Side-chain changes in an antibody Fv designed against a bacterial cyclase

The site on this bacterial cyclase is largely helical and mixes acidic, basic and nonpolar side chains at close quarters. A binder must cover the greasy groups while accommodating the charges and backbone it buries alongside them. All structures and binding effects here are computed predictions, not measurements.

Target sequence: MYRIIVTAEVEDAKKWEKGFRTHGDLFRDQTITALHFTVTKQNEACLYIECDDADTYFKLMDSDATAKAMKFDGVKRETVKIYQLDKVFDL

Starting Fv: VH: QVQLVQSGAEVKKPGASVKVSCKVSGYTLTDYDIHWVRQAPGKGLEWMGGFYTKIDDIIYAQKFQGRVTMTEDTSTDTAYMELSSLRSEDTAVYYCATLGSDEELPGAFDPWGRGTLVTVSS VL: QSALTQPPSASGSPGQSVTISCTGTSSDVRLMGYLSWYQQHPGKAPKLMIYEVSKRPSGVPDRFSGSKSGNTASLTVSGLQAEDEADYYCSSSRRIRGSSVFGTGTKVTVL

In silico complex, binder last:
Amino acid sequence: MYRIIVTAEVEDAKKWEKGFRTHGDLFRDQTITALHFTVTKQNEACLYIECDDADTYFKLMDSDATAKAMKFDGVKRETVKIYQLDKVFDL
Amino acid sequence: QVQLVQSGAEVKKPGASVKVSCKVSGYTLTDYDIHWVRQAPGKGLEWMGGFYTKIDDIIYAQKFQGRVTMTEDTSTDTAYMELSSLRSEDTAVYYCATLGSDEELPGAFDPWGRGTLVTVSS
Amino acid sequence: QSALTQPPSASGSPGQSVTISCTGTSSDVRLMGYLSWYQQHPGKAPKLMIYEVSKRPSGVPDRFSGSKSGNTASLTVSGLQAEDEADYYCSSSRRIRGSSVFGTGTKVTVL
């Protein structure tokens, strides 16, 4: 199981969330098993993702299907950042 | 098998513009993502930009933003790259190439045109 | 643009193996998706040798192989032949940000 943070700027928070919630099949293809997110009034999206196969996830993040979904949702693609969380601080 | 046929060599003065053509031979232009890559003499390959037809977008490399325009003429199945405000460092071979789709050669450039030499000299 | 760093040269004798590295200089090279390798003979257009890290297109001999570990991709040419003497470039294509980048290039010499 892998943990990933995605951040991006979007054109419009409400339009983005409406479109984003329609991509369930794409997210399953990306091997996503849990997805938590927020979008701010400043049009900033932040996602926490758990996936089974990080190689498939990163490969499909650069697919035509994902690019099309991001364009449909109004994501500013040049702002997308993806972080794989690989360190633990035990409490 | 698709072939990309490029226009002939050009000699330009600094400050001029150049427009290089790339004809898709025997196939429909809009089935392909035409990209442009240049190579200065003795130097490496440098991506300039291209079409992403699946998302209806044209993207330019930031280095060329404001100086480059890429267009397509579907009536002649020909793509064009125009570079303005030419400088001596723009002397290069300019290639067109097809960026592969998710279904075929994803993320790879194949085929390539033979290249067009553009020489910028005073 | 992000950079992909390659050694400027590599060499081997006929029948030996040569491995060329391609290392990203920014954290997002790993995230750009697709990595490919190109062979270029003097005066010729580049030719696709490897796509998706390790896949060969039709017509490319199986002595050309690709791999990746961390932020470094590798092209290995085994059974080295005279016609393998050329320049080699890696490339990473990134549809999300709409950019592609080429490596710095490696001249392979067959001794």

Numbering runs sequentially along each chain rather than by an antibody scheme. Binder residues are marked heavy or light, and unmarked residues belong to the target. The starting Fv is the first lead.

Changing heavy isoleucine 55 to leucine, in CDR-H2, leaves predicted binding about as it is. Both isomers rest against Ala67 and Lys68 and hydrogen-bond to Lys71 through their backbone, so the position of the branch seems unimportant. The change is not kept.

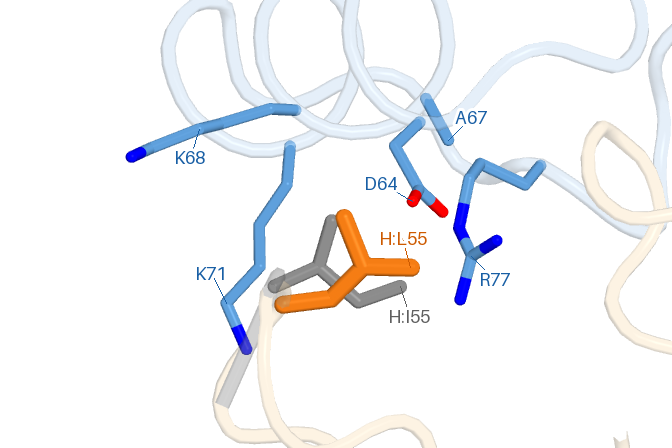
Heavy isoleucine 55 to leucine near Ala67, Lys68 and Lys71, with the old side chain gray, the new one orange and target residues blue. Each close-up shows one of several predicted models, with close polar atoms joined by dashes; only those that persist from model to model count as bonds in the text.

When light isoleucine 96 to serine is introduced in CDR-L3, the modelled complex is about as tight as before. Isoleucine lies against Met61, Met70 and Val80. Serine keeps the Met70 contact and hydrogen-bonds to Asp62 and the Met61 backbone, which may offset the lost nonpolar surface. Isoleucine stays.

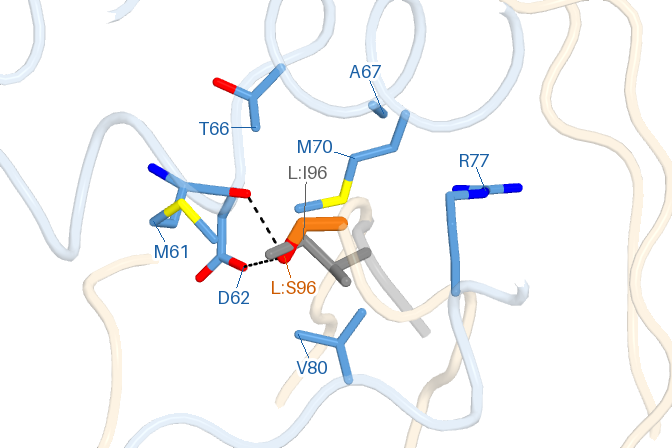
Light isoleucine 96 to serine near Met61, Asp62, Met70 and Val80.

The mutant with heavy isoleucine 55 to methionine is predicted to bind much like the current lead. Methionine loses Lys68 but retains Ala67 and the backbone bond to Lys71, again suggesting tolerance of different nonpolar shapes. The lead stands.

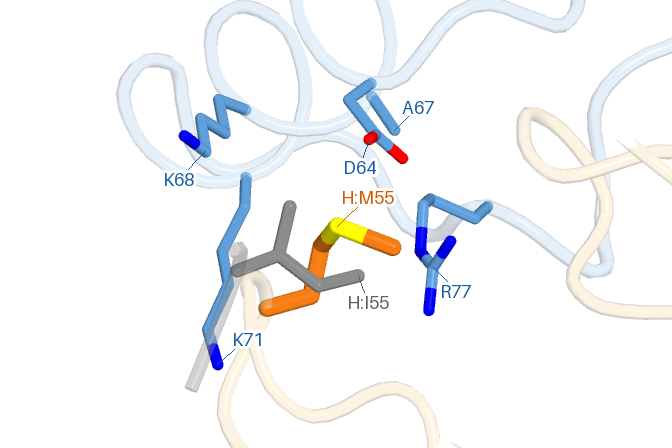
Heavy isoleucine 55 to methionine near Ala67, Lys68 and Lys71.

Changing light arginine 30 to methionine, in CDR-L1, strengthens predicted binding. Arginine hydrogen-bonds to Gln84, whereas methionine has no lasting contact with the target, so the contacts do not explain the gain. This mutant becomes the current lead.

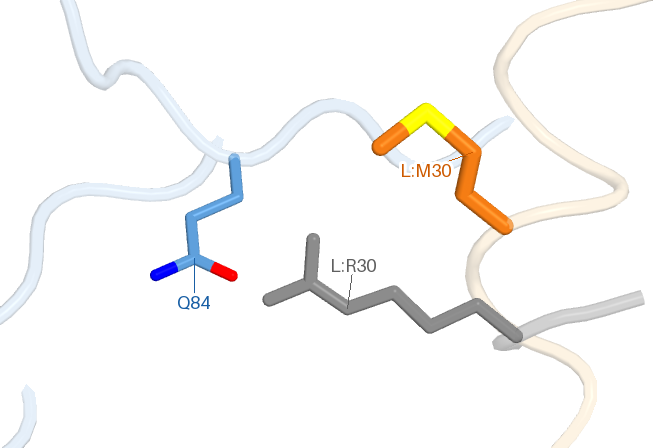
Light arginine 30 to methionine near Gln84.

When heavy lysine 54 to alanine and light arginine 95 to tryptophan are introduced together, the computed complex is tighter. Both old side chains form salt bridges with Asp64, and both bridges go. Heavy Ala54 sits against Asp64 and Lys68, while light Trp95, in CDR-L3, spreads onto Ala67, Met70 and Arg77 and hydrogen-bonds to the target backbone. Burying the indole may outweigh the lost ion pairs, although this mutant cannot apportion the credit. Both changes are carried forward.

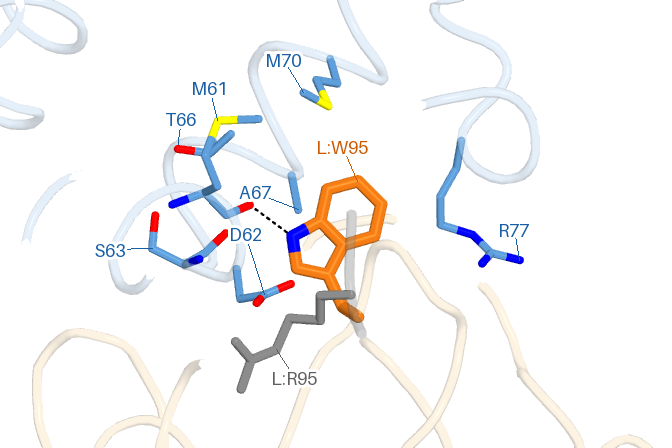
Light arginine 95 to tryptophan near Asp62, Ala67, Met70 and Arg77.

Combining heavy alanine 54 to phenylalanine, light valine 29 to isoleucine and light tryptophan 95 to phenylalanine makes the Fv bind far worse in the model. Heavy Phe54 loses Lys68, while light Ile29 adds Ile82 and Gln84 to its Phe58 contact. Light Phe95, lacking the indole's reach and NH donor, leaves Ala67 and Met70 for Ser63 and Asp64. That shift is a plausible but unisolated cause, and the set is dropped.

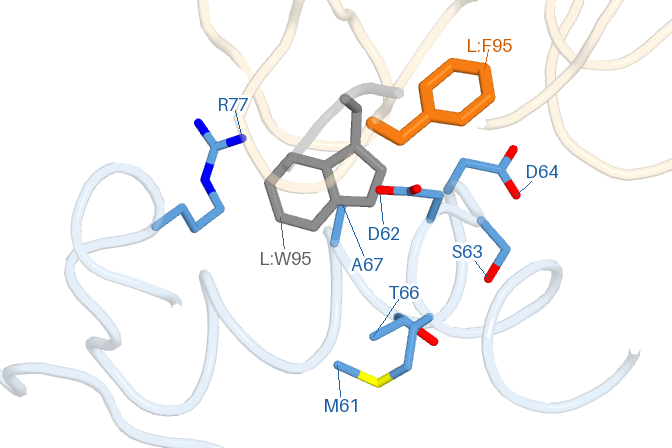
Light tryptophan 95 to phenylalanine near Asp62, Ser63, Asp64 and Ala67.

Changing heavy aspartate 56 to tryptophan, light leucine 31 to phenylalanine and light arginine 94 to serine strengthens predicted binding. Heavy Trp56 loses a marginal contact with Lys71, and light Phe31 only grazes Phe58. Light Ser94 replaces a salt bridge to Asp62 with a hydrogen bond, and light Ile96 now rests on that aspartate. The smaller serine may let CDR-L3 settle better, but no single change can be credited. This mutant becomes the current lead.

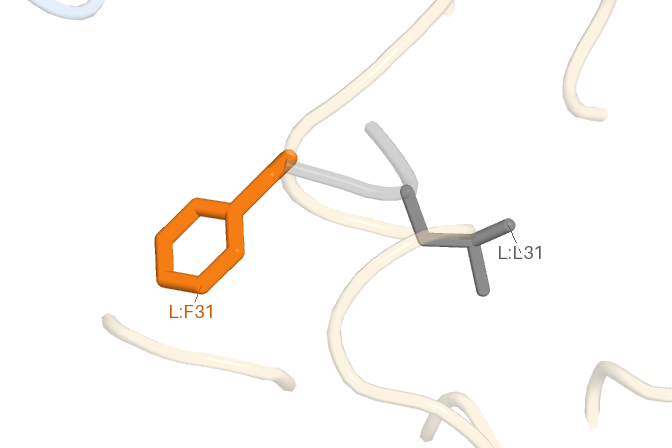
Light leucine 31 to phenylalanine, with no target residue near enough to be drawn.

When light tryptophan 95 to serine is introduced, the modelled complex is far weaker. Serine hydrogen-bonds to Asp64 and keeps a backbone link to Asp62, but the packing against Ala67, Met70 and Arg77 disappears. This single change isolates the tryptophan's importance, probably as a broad cover for that patch. Tryptophan stays.

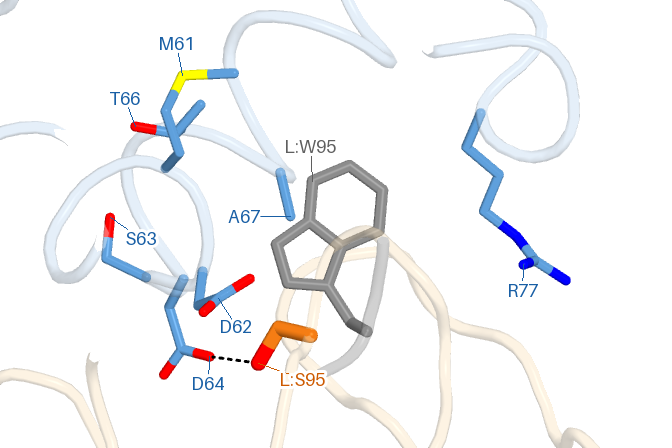
Light tryptophan 95 to serine near Asp62, Asp64, Ala67 and Arg77.

The mutant with light glycine 33 to alanine, light serine 94 to phenylalanine and light arginine 97 to lysine is predicted to bind far worse. Light Gly33, in CDR-L1, and light Ser94 both hydrogen-bond to Asp62, and neither replacement does. Light Ala33 meets Lys59 instead, and light Lys97 loses a faint contact with Arg77. Leaving the Asp62 carboxylate short of partners is a likely cost, and none of the changes is kept.

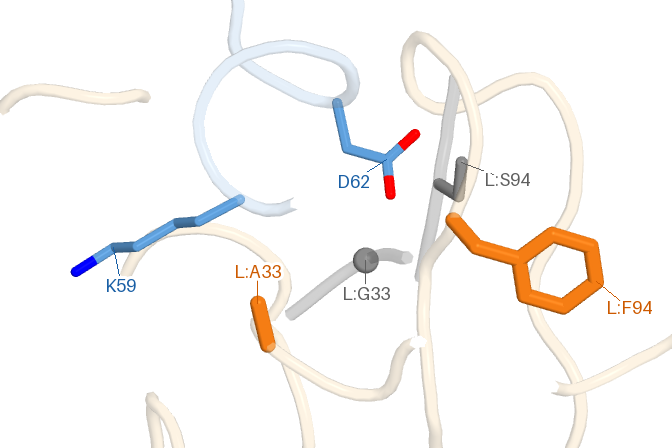
Light glycine 33 to alanine and light serine 94 to phenylalanine near Lys59 and Asp62, with the old binder laid onto the new pose.

Changing heavy aspartate 102 to methionine, in CDR-H3, weakens predicted binding. The aspartate lies close to the like charge of Asp64, yet it hydrogen-bonds to the backbone of Asp64 and Ala65. Methionine merely touches Ser63. Those bonds appear to be worth more than relief from repulsion, and aspartate stays.

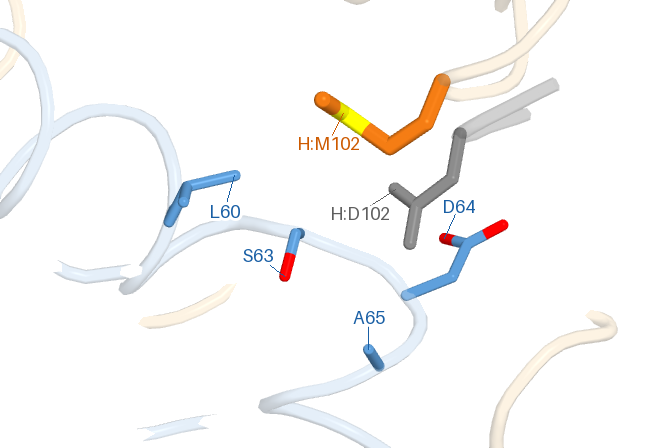
Heavy aspartate 102 to methionine near Ser63, Asp64 and Ala65.

When light glycine 33 to phenylalanine, light serine 94 to glycine and light arginine 97 to threonine are introduced, the computed complex is weaker. Light Phe33 gains packing against Asp55, Phe58 and Lys59, while light Thr97 stays peripheral. Light positions 33 and 94 again lose their hydrogen bonds to Asp62, which the added packing apparently cannot repay. The lead stands.

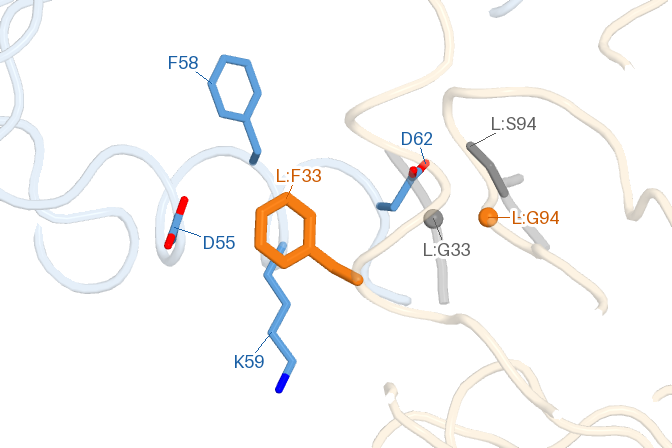
Light glycine 33 to phenylalanine and light serine 94 to glycine near Phe58, Lys59 and Asp62, with the old binder laid onto the new pose.

Pairing light phenylalanine 31 to methionine with light glycine 98 to leucine makes the Fv bind far worse in the model. Light Met31 brushes Asp62 instead of Phe58, and light Leu98 presses on Arg77. Meanwhile heavy Ile59 loses Arg77 and heavy Ile55 loses Ala67, so the added bulk may displace CDR-H2. The pair is dropped.

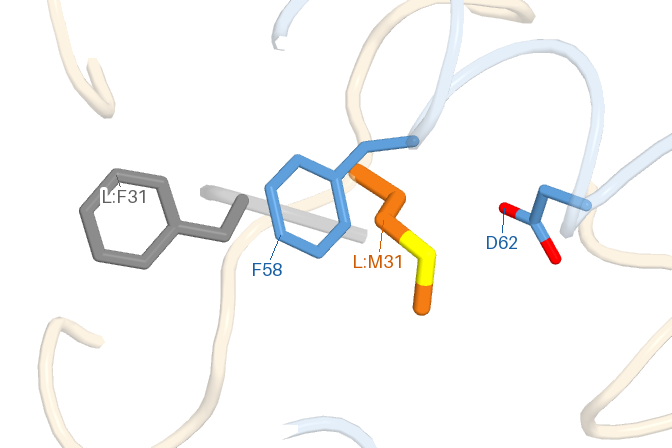
Light phenylalanine 31 to methionine near Phe58 and Asp62.

Changing heavy isoleucine 59 to glutamine, light serine 94 to histidine and light isoleucine 96 to phenylalanine weakens predicted binding. Light His94 preserves the bond to Asp62, and light Phe96 extends to Ile82. However, heavy Gln59 largely lets go of Arg77, and light Trp95 loses hydrogen bonds with Asp62 and Arg77. The larger neighbours may unsettle the tryptophan, and the lead stands.

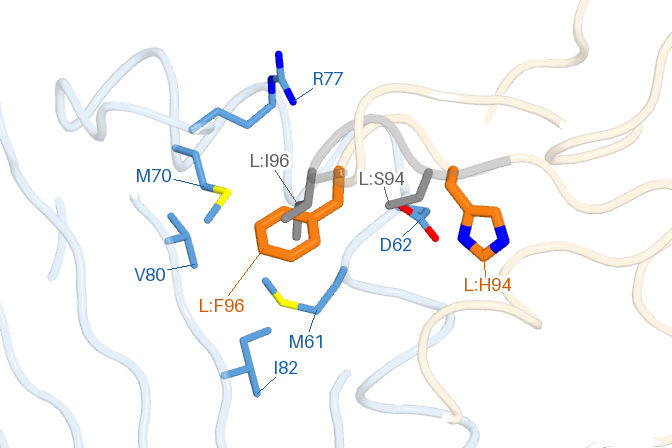
Light isoleucine 96 to phenylalanine and light serine 94 to histidine near Met61, Asp62, Val80 and Ile82.

When light tryptophan 95 to leucine and light isoleucine 96 to serine are introduced, the predicted complex is far weaker. The model cannot place this mutant reliably, so its contacts are unknown. Since the same serine is tolerated in the starting Fv, losing the indole is the likelier cause. Neither change is kept.

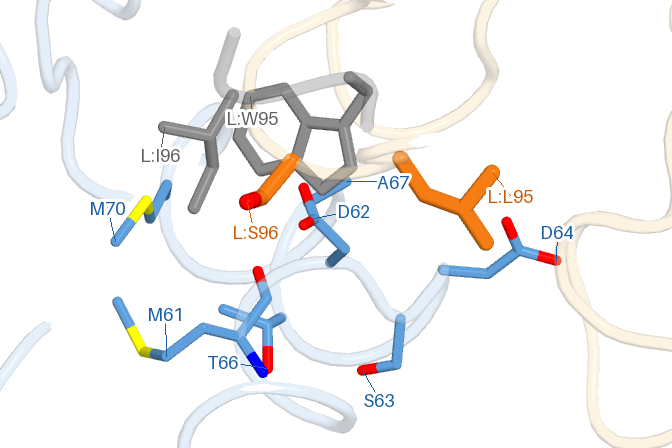
Light tryptophan 95 to leucine and light isoleucine 96 to serine near Asp62, Ala67 and Met70, with the mutant laid onto the earlier design's pose.

The mutant with heavy isoleucine 59 to aspartate and heavy aspartate 102 to methionine is predicted to bind far worse. Heavy Asp59 trades packing on Arg77 for a salt bridge, while heavy Met102 again forfeits the bonds to Asp64 and Ala65. The loss exceeds that with methionine alone, suggesting that the ion pair is a poor substitute for isoleucine. Both changes are dropped.

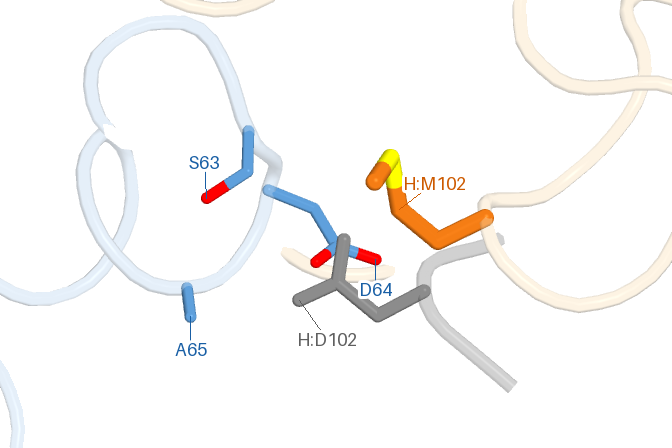
Heavy aspartate 102 to methionine near Ser63, Asp64 and Ala65.

The best design overall is therefore the seventh mutant, which carries heavy Ala54 and Trp56 with light Met30, Phe31, Ser94 and Trp95. It is predicted to bind far better than the starting Fv, and its interface is modelled with confidence.

Final Fv: VH: QVQLVQSGAEVKKPGASVKVSCKVSGYTLTDYDIHWVRQAPGKGLEWMGGFYTAIWDIIYAQKFQGRVTMTEDTSTDTAYMELSSLRSEDTAVYYCATLGSDEELPGAFDPWGRGTLVTVSS VL: QSALTQPPSASGSPGQSVTISCTGTSSDVMFMGYLSWYQQHPGKAPKLMIYEVSKRPSGVPDRFSGSKSGNTASLTVSGLQAEDEADYYCSSSSWIRGSSVFGTGTKVTVL

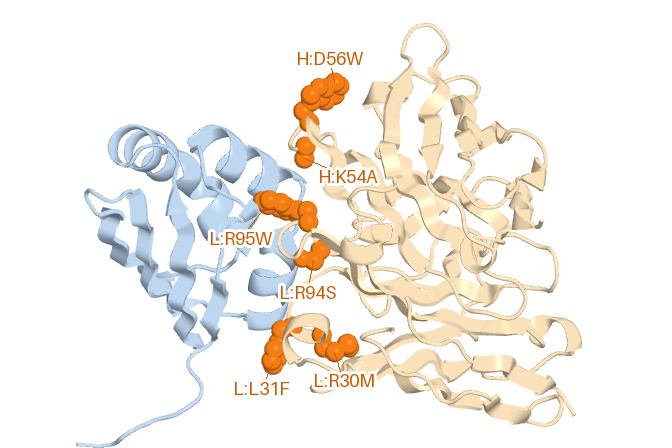
The whole final complex, with the target pale blue, the binder pale orange and side chains that differ from the start as orange spheres.

The predictions favor an interface built around tryptophan at light 95, covering Ala67, Met70 and Arg77, and aspartate at heavy 102, bonding to the backbone of Asp64 and Ala65. Asp62 appears to want hydrogen-bond partners, supplied by the light Gly33 backbone and a small polar side chain at light 94, although these are tested only in combination. Nonpolar side chains suit heavy 55, beside Ala67, and probably heavy 59, against Arg77. Light 96 holds isoleucine against Met61 and Val80 but seems more forgiving. Light Tyr34 and Glu52, both untested, engage Lys59.

The predictions disfavor shrinking light Trp95, giving up the hydrogen bonds of heavy Asp102 and, less certainly, adding bulk at light 33 or 98. Salt bridges alone are a poor guide, since predicted binding improves as those to Asp62 and Asp64 give way to packing and hydrogen bonds.